The starting design was an antibody Fv set against the helices of an HPt domain-containing protein from the Acinetobacter calcoaceticus/baumannii complex, with VH making most of the contacts.

Target: MYKDFIINQIESSIKNMEDALSLDSKFNQQRQLNETMHYAKGLVTGLGLANVIDLNEYKMYIEDISDQHSALLEKIASNVLGKV

Starting Fv: VH: QVQLVQSGAEVKKPGSSVKVSCKASGYSIRFRYMHWVRQAPGQGLEWIGWIYHSIGHIEYNEKFKGKATITADESTNTAYMELSSLRSEDTAVYYCARGGMYSDSRYWGQGTLVTVSS VL: DIQMTQSPSTLSASVGDRVTITCRSSQSIYYSDLITTLEWYQQKPGKAPKLLIYKASNLASGVPARFSGSGSGTEFTLTISSLQPDDFATYYCFQWNFYSATFGQGTKVEVK

Predicted complex (target, then binder):
Amino acid sequence: MYKDFIINQIESSIKNMEDALSLDSKFNQQRQLNETMHYAKGLVTGLGLANVIDLNEYKMYIEDISDQHSALLEKIASNVLGKV
Amino acid sequence: QVQLVQSGAEVKKPGSSVKVSCKASGYSIRFRYMHWVRQAPGQGLEWIGWIYHSIGHIEYNEKFKGKATITADESTNTAYMELSSLRSEDTAVYYCARGGMYSDSRYWGQGTLVTVSS
Amino acid sequence: DIQMTQSPSTLSASVGDRVTITCRSSQSIYYSDLITTLEWYQQKPGKAPKLLIYKASNLASGVPARFSGSGSGTEFTLTISSLQPDDFATYYCFQWNFYSATFGQGTKVEVK
């Protein structure tokens, strides 16, 4: 019924972690990255507790968030800014 | 249930190019590394490169720089690997594989045989 | 680029044997990097590789407990505590980080 909508909300929350790269300092980038990661984790955890997503889906999305965080954090560390 | 389905086998002439597709289902290709790996007959596994679509991060094995081109299309949830200037030694099975640092599972496509002969 | 060298290239063994395969890297591999990992794969003829071990020592989902991985720095091992008939296969180590990835050349485990 609303499964596609829920999936879109989860995926959007993970995609929003990318927004950190548009900020002008490493400190602001890391802070925004952590804030958006915690929001995404909170959303996925809440949906799992409410049984809107099952345990396998929960595990998959937590892995997505973790990989996204690691990739973005390494990008921030290896570059001055995310645009080159 | 994660699944990677690759395009079918191809027979190619030397000097031509080939583009192998890898359609993903059960997850979004945006947020996971997609590796490309090949295996020539009787040989070991050889890493070609990867794409992490979310940040546009593509890396290639030095051997394949200028020869392989890895892309992805989020709208169709499909990754691609194109190999140019084909030679007989490019005859191999080509795999796509979903990577992930924190995942205790890996998913591989079924493989695509590319045969380069006259 | 990091080079990965496996030994032995071929190993003859019997069911019940303890089997150890070694993978050496040309540079130290540290898990303090956000993306650096060392993995072990099993491959049977005509099949895609199957993950056994990730992050050097963690057992992958659905893999029997007789498989284990250890090591750090430049030397890593895969151990099969008691070889089973299903374990005759070729084994690869695989290293990847933010910049590159490399397979070892493989170790074939065959019936003695």

Numbering is sequential along each chain, and binder residues are marked VH or VL. CDR-H1 reached from the target's E11–E18 stretch to its acidic E63, D64 and D67. CDR-H2 lay over target Q68–K75, CDR-H3 ran along K59–S70, and VL met the target at E74. All structures and outcomes here were computed rather than measured, and real binding may differ. Each round was built on and compared with the best design so far, the reference.

Round 1 combined VH Y52I with VL I35L. The CDR-H2 tyrosine had hydrogen-bonded to target Q68 and packed on A71, while the CDR-L1 isoleucine only grazed target S70 and E74. The variant was predicted to be a weaker binder than the reference. It could not be placed reliably. Isoleucine has no hydroxyl to offer, a plausible cost, though the substitutions were not separated.

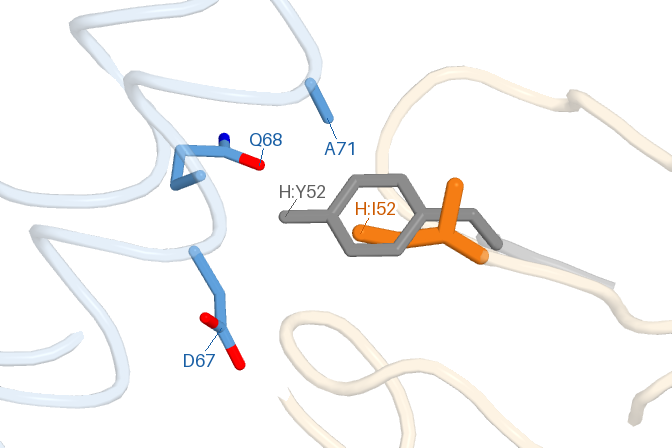
VH Y52I beside target D67, Q68 and A71, with the old side chain gray, the new one orange and target residues blue. Each close-up shows one of several predicted models, with close polar atoms joined by dashes; the description keeps to bonds found in a majority of the models.

Round 2 tried VH R30Y in CDR-H1, where the arginine formed a salt bridge with target E18 but also lay against the like-charged K15. With tyrosine in place, the Fv was expected to bind more loosely. Its position was uncertain; in this background, the bridge may have been worth more than the repulsion cost.

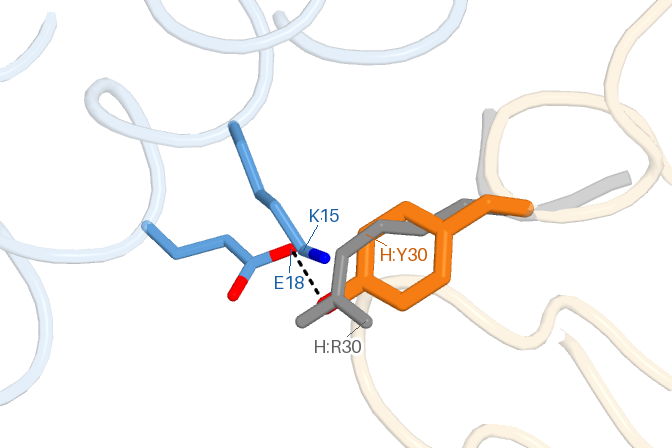
VH R30Y near target K15 and E18.

Round 3 paired VH Y52F with VH Y102F. Y52 held target Q68 and A71, while Y102, in CDR-H3, packed along target S66, D67 and S70 and hydrogen-bonded to the last two. The pair appeared to impair modelled binding. No dependable pose emerged. Both rings remained, suggesting that at least one hydroxyl mattered.

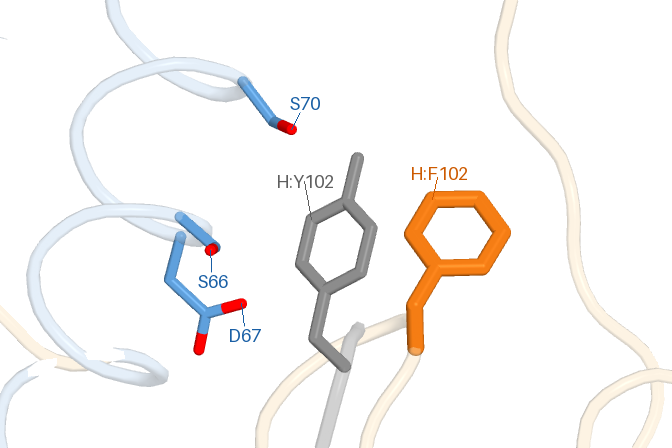
VH Y102F, overlaid on the earlier pose, with target S66, D67 and S70.

Round 4 brought VH R30T and VH Y52E, replacing the partners of target E18 and Q68, respectively. This form was predicted to grip less tightly. Its contacts were unresolved, but threonine cannot form a salt bridge, and glutamate adds negative charge near target D67.

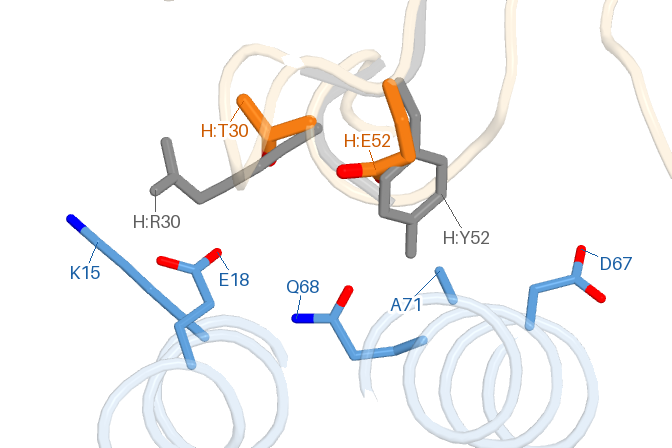
VH Y52E and R30T, overlaid on the earlier pose, with target K15, E18, D67, Q68 and A71.

Round 5 joined VH R32E to VH Y102W. R32, in CDR-H1, had bridged to target E63, D64 and D67 and bonded to the M60 backbone; Y102 lay along target S66–S70. The result was a weaker binder in the calculation, with no clear placement. Reversing a charge against an acidic cluster is the obvious suspect, though tryptophan's bulk may have contributed.

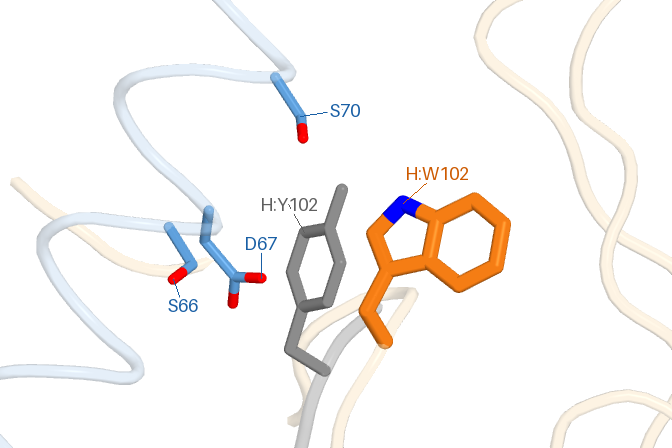
VH Y102W, overlaid on the earlier pose, with target S66, D67 and S70.

Round 6 made VH R30S alone, removing the arginine beside target K15 and E18. With serine there, the Fv was predicted to bind more loosely. The pose was doubtful, and simply relieving the repulsion from K15 seemed insufficient.

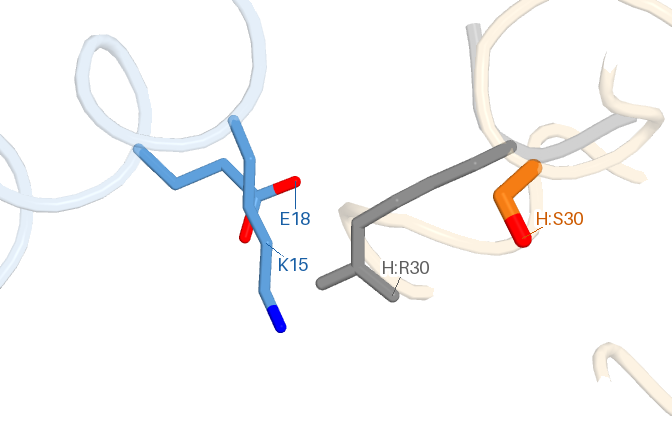
VH R30S, overlaid on the earlier pose, with target K15 and E18.

Round 7 revisited VH R30Y, beside target K15 and E18, together with VH S103G, at a CDR-H3 serine that brushed target E63. The combination appeared to improve predicted binding and became the reference. Both new residues made only glancing contact, but their neighbours changed partners. VH R32 gained a salt bridge to target E11 while losing its M60 bond and E63 packing. VH R98 packed on target M60 and bridged to D64, which VH F31 no longer packed against. Glycine's backbone freedom may have let the loops settle differently.

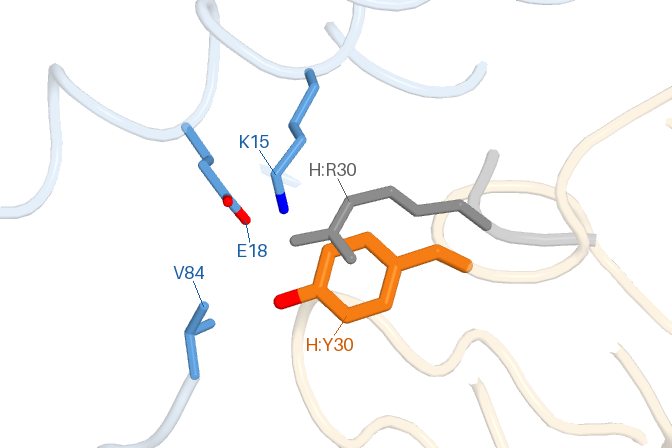
VH R30Y with target K15, E18 and V84.

Round 8 combined VH Y27R, at a CDR-H1 residue skimming target E11, with VH Y52G, at the ring on target Q68 and A71. This form was expected to grip less tightly. It had no trustworthy pose; any attraction between arginine and E11 presumably could not offset losing the rings.

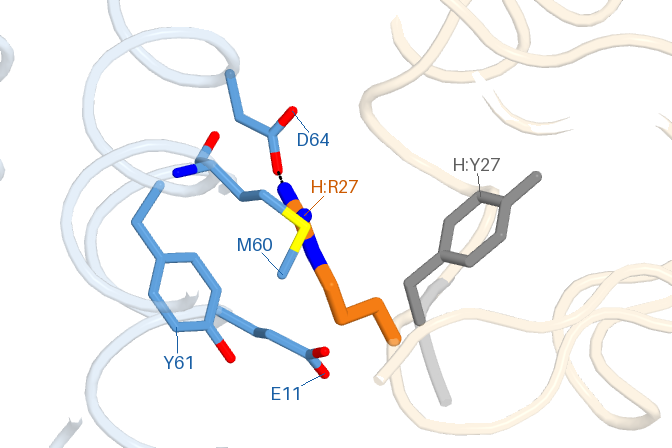
VH Y27R with target E11, M60, Y61 and D64.

Round 9 tried VL F98Y and VL Y99H in CDR-L3. F98 packed on target A71 and E74, and Y99 hydrogen-bonded to that glutamate. The variant was modelled as a weaker binder than the reference, and its placement was uncertain. Histidine may be too short to keep the bond, or the added hydroxyl may fit poorly.

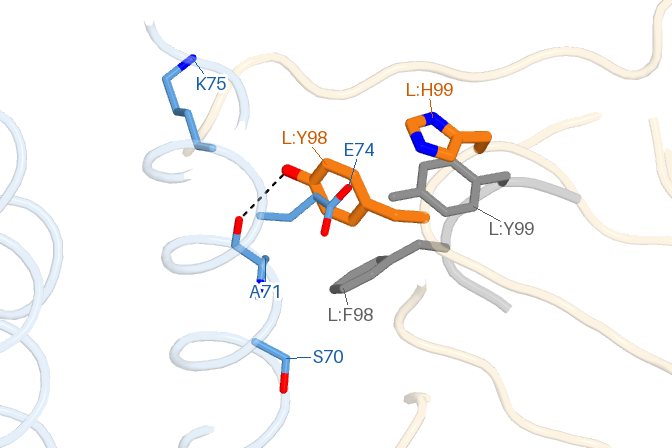
VL F98Y and Y99H with target S70, A71, E74 and K75.

Round 10 paired VH F31L with VH Y52Q. F31, in CDR-H1, packed on target E11, I14, K15 and Q68, with Y52 also meeting Q68. With both substitutions, the Fv was predicted to bind far more loosely. No reliable complex resulted, perhaps because neither replacement supplies a broad, rigid ring.

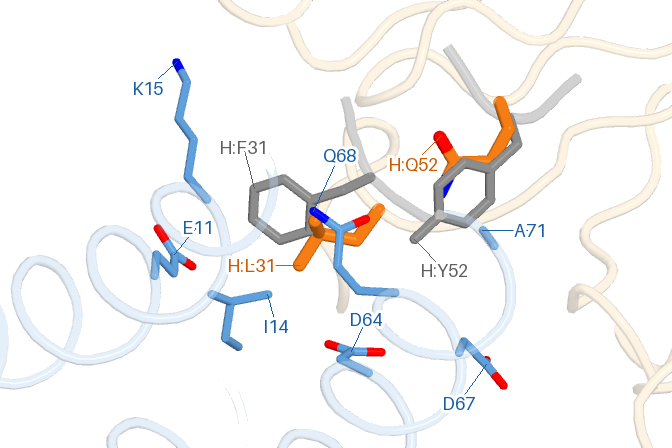
VH F31L and Y52Q with target E11, I14, K15, D64, D67, Q68 and A71.

Round 11 made the reversion VH Y30R, where tyrosine lightly touched target K15 and E18. It appeared to impair computed binding and left the pose unsettled. Tyrosine was thus preferred alongside VH G103 but not alongside S103, so the round 7 gain seems to have depended on the pairing. The contacts do not explain why.

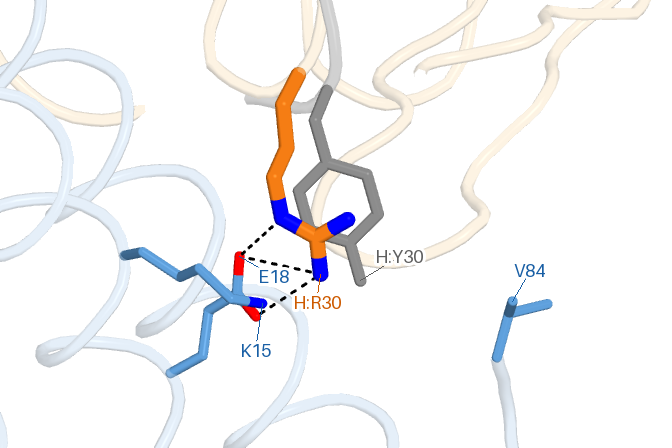
VH Y30R with target K15, E18 and V84.

Round 12 tested VL S61P, at a CDR-L2 serine just reaching target K59. The proline form was predicted to grip far less tightly and could not be positioned with confidence. So faint a contact hardly accounts for that; proline may have distorted the local backbone.

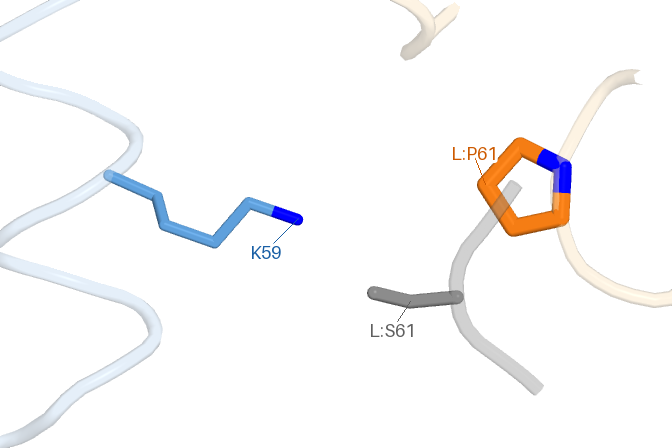
VL S61P near target K59.

Round 13 introduced VH G56D, at a CDR-H2 glycine with no persistent target contact. The variant was a stronger predicted binder and became the reference. The aspartate found no steady partner either, and VL F98 lost its packing on target A71, so the contacts leave this gain unexplained.

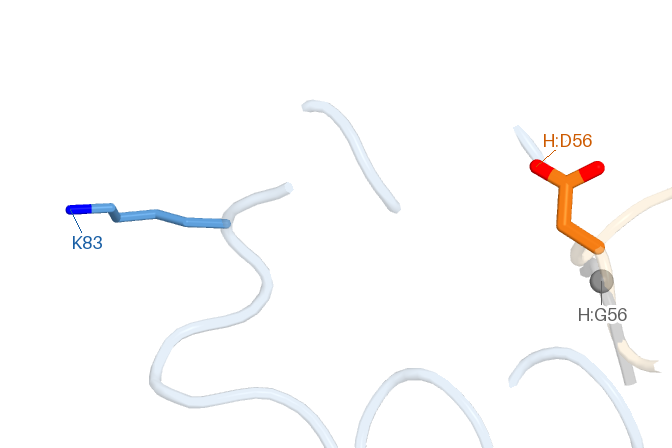
VH G56D with target K83.

Round 14 made VH F31A alone, removing the ring from target E11, I14, K15 and Q68. With alanine there, the Fv was expected to bind far more loosely. No convincing pose remained. This isolated the importance of F31: a methyl group probably cannot cover I14 and the aliphatic stems around it.

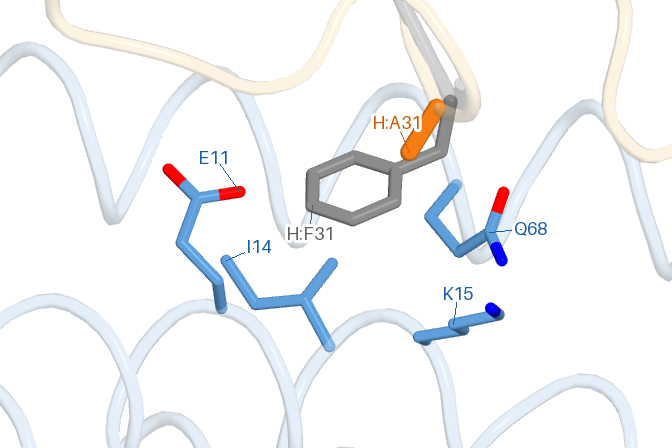
VH F31A, overlaid on the earlier pose, with target E11, I14, K15 and Q68.

Round 15 tried VH G26R, at a CDR-H1 glycine that made no lasting target contact. It appeared to improve predicted binding greatly and was carried forward. The arginine bridged to target D4 and packed on I7. VH Y27 now also packed on I7 and hydrogen-bonded to target E57, and VH Y33 packed on target D67. A long, positive side chain seems to have extended the interface toward the target's N-terminus.

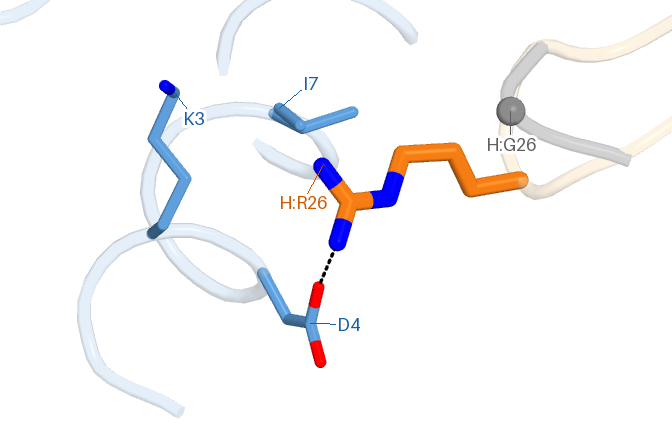
VH G26R with target K3, D4 and I7.

Round 16 combined VH S54D with VH Y102T. The CDR-H2 serine hydrogen-bonded to target Q68, and Y102 still lay on target S66, D67 and S70. This form was computed to grip far less tightly, without a credible pose. Aspartate could be repelled by nearby target E18, and threonine may have fallen short of its partners.

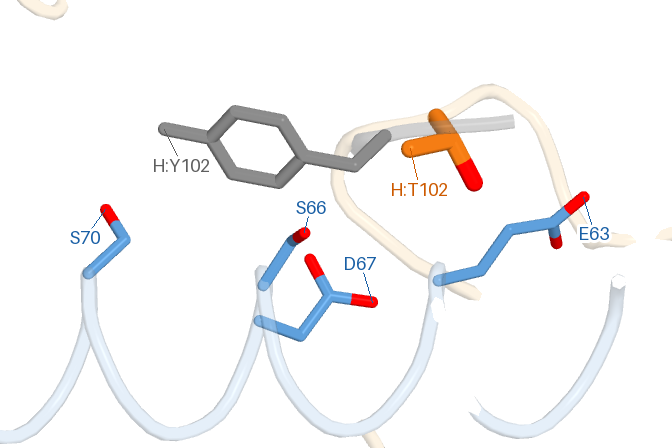
VH Y102T, overlaid on the earlier pose, with target E63, S66, D67 and S70.

Round 17 paired VH Y33F, in CDR-H1 and packed on target D67, with VH Y102N, at the ring along target S66–S70. The variant was predicted to be a stronger binder and became the reference. F33 kept its packing. N102 retained the S70 hydrogen bond and S66 packing, and bonded to D67 and the S66 backbone. An amide may suit this polar patch, though neither substitution can be credited alone.

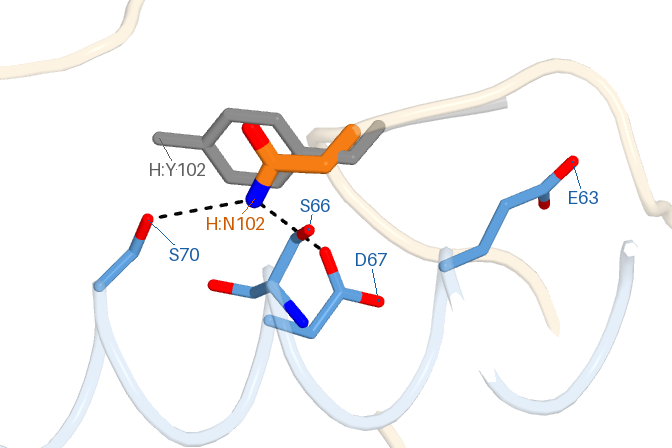
VH Y102N with target E63, S66, D67 and S70.

Round 18 tested VH S54G, where serine now hydrogen-bonded to both target E18 and Q68. With glycine, the Fv was predicted to bind far more loosely. Its backbone bonded to Q68 and VH Y30 gained a bond to target K15, but the E18 link vanished. So did VH R26's packing on target I7 and a salt bridge from framework VH E74 to target K15. The small hydroxyl probably helped seat the whole domain.

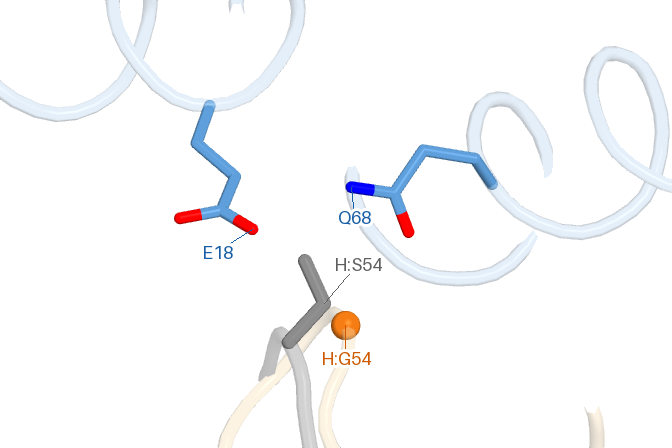
VH S54G with target E18 and Q68.

The best design was that of round 17, carrying VH G26R, R30Y, Y33F, G56D, Y102N and S103G, with VL unchanged. It was predicted to bind far better than the start, through a confidently modelled interface.

Final Fv: VH: QVQLVQSGAEVKKPGSSVKVSCKASRYSIYFRFMHWVRQAPGQGLEWIGWIYHSIDHIEYNEKFKGKATITADESTNTAYMELSSLRSEDTAVYYCARGGMNGDSRYWGQGTLVTVSS VL: DIQMTQSPSTLSASVGDRVTITCRSSQSIYYSDLITTLEWYQQKPGKAPKLLIYKASNLASGVPARFSGSGSGTEFTLTISSLQPDDFATYYCFQWNFYSATFGQGTKVEVK

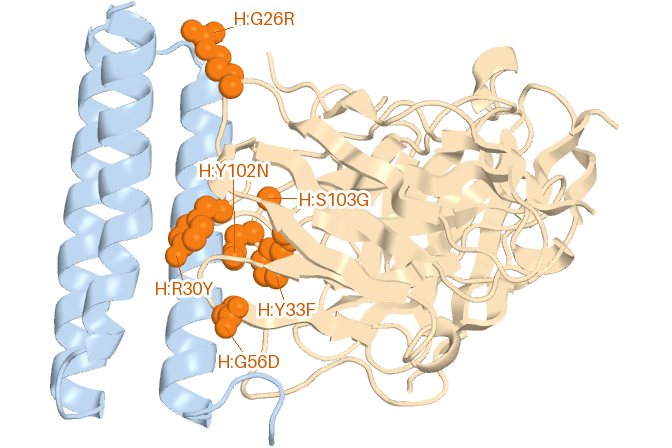
The final complex, with the target pale blue, the binder pale orange and side chains that differ from the start as orange spheres.

For this target, the predictions favor a large aromatic at VH 31 over target I14 and a small, neutral hydroxyl at VH 54 between target E18 and Q68. They favor arginines at VH 32 and 98 against the target's acidic E11 and D64, and another at VH 26, which kept its packing on target I7 in the final model, though not its D4 bridge. Tyrosine at VH 52 suited target Q68 and A71; every replacement fared worse, although always alongside another substitution. The VL F98 and Y99 rings covered target E74. VH Y30 was favored together with G103, VH N102 in combination with F33, and VH D56 for no visible reason. The predictions argue against shrinking VH F31, stripping the VH S54 hydroxyl or putting proline at VL 61 and, less directly, against placing acids at VH 32, 52 or 54, where the target is already negative.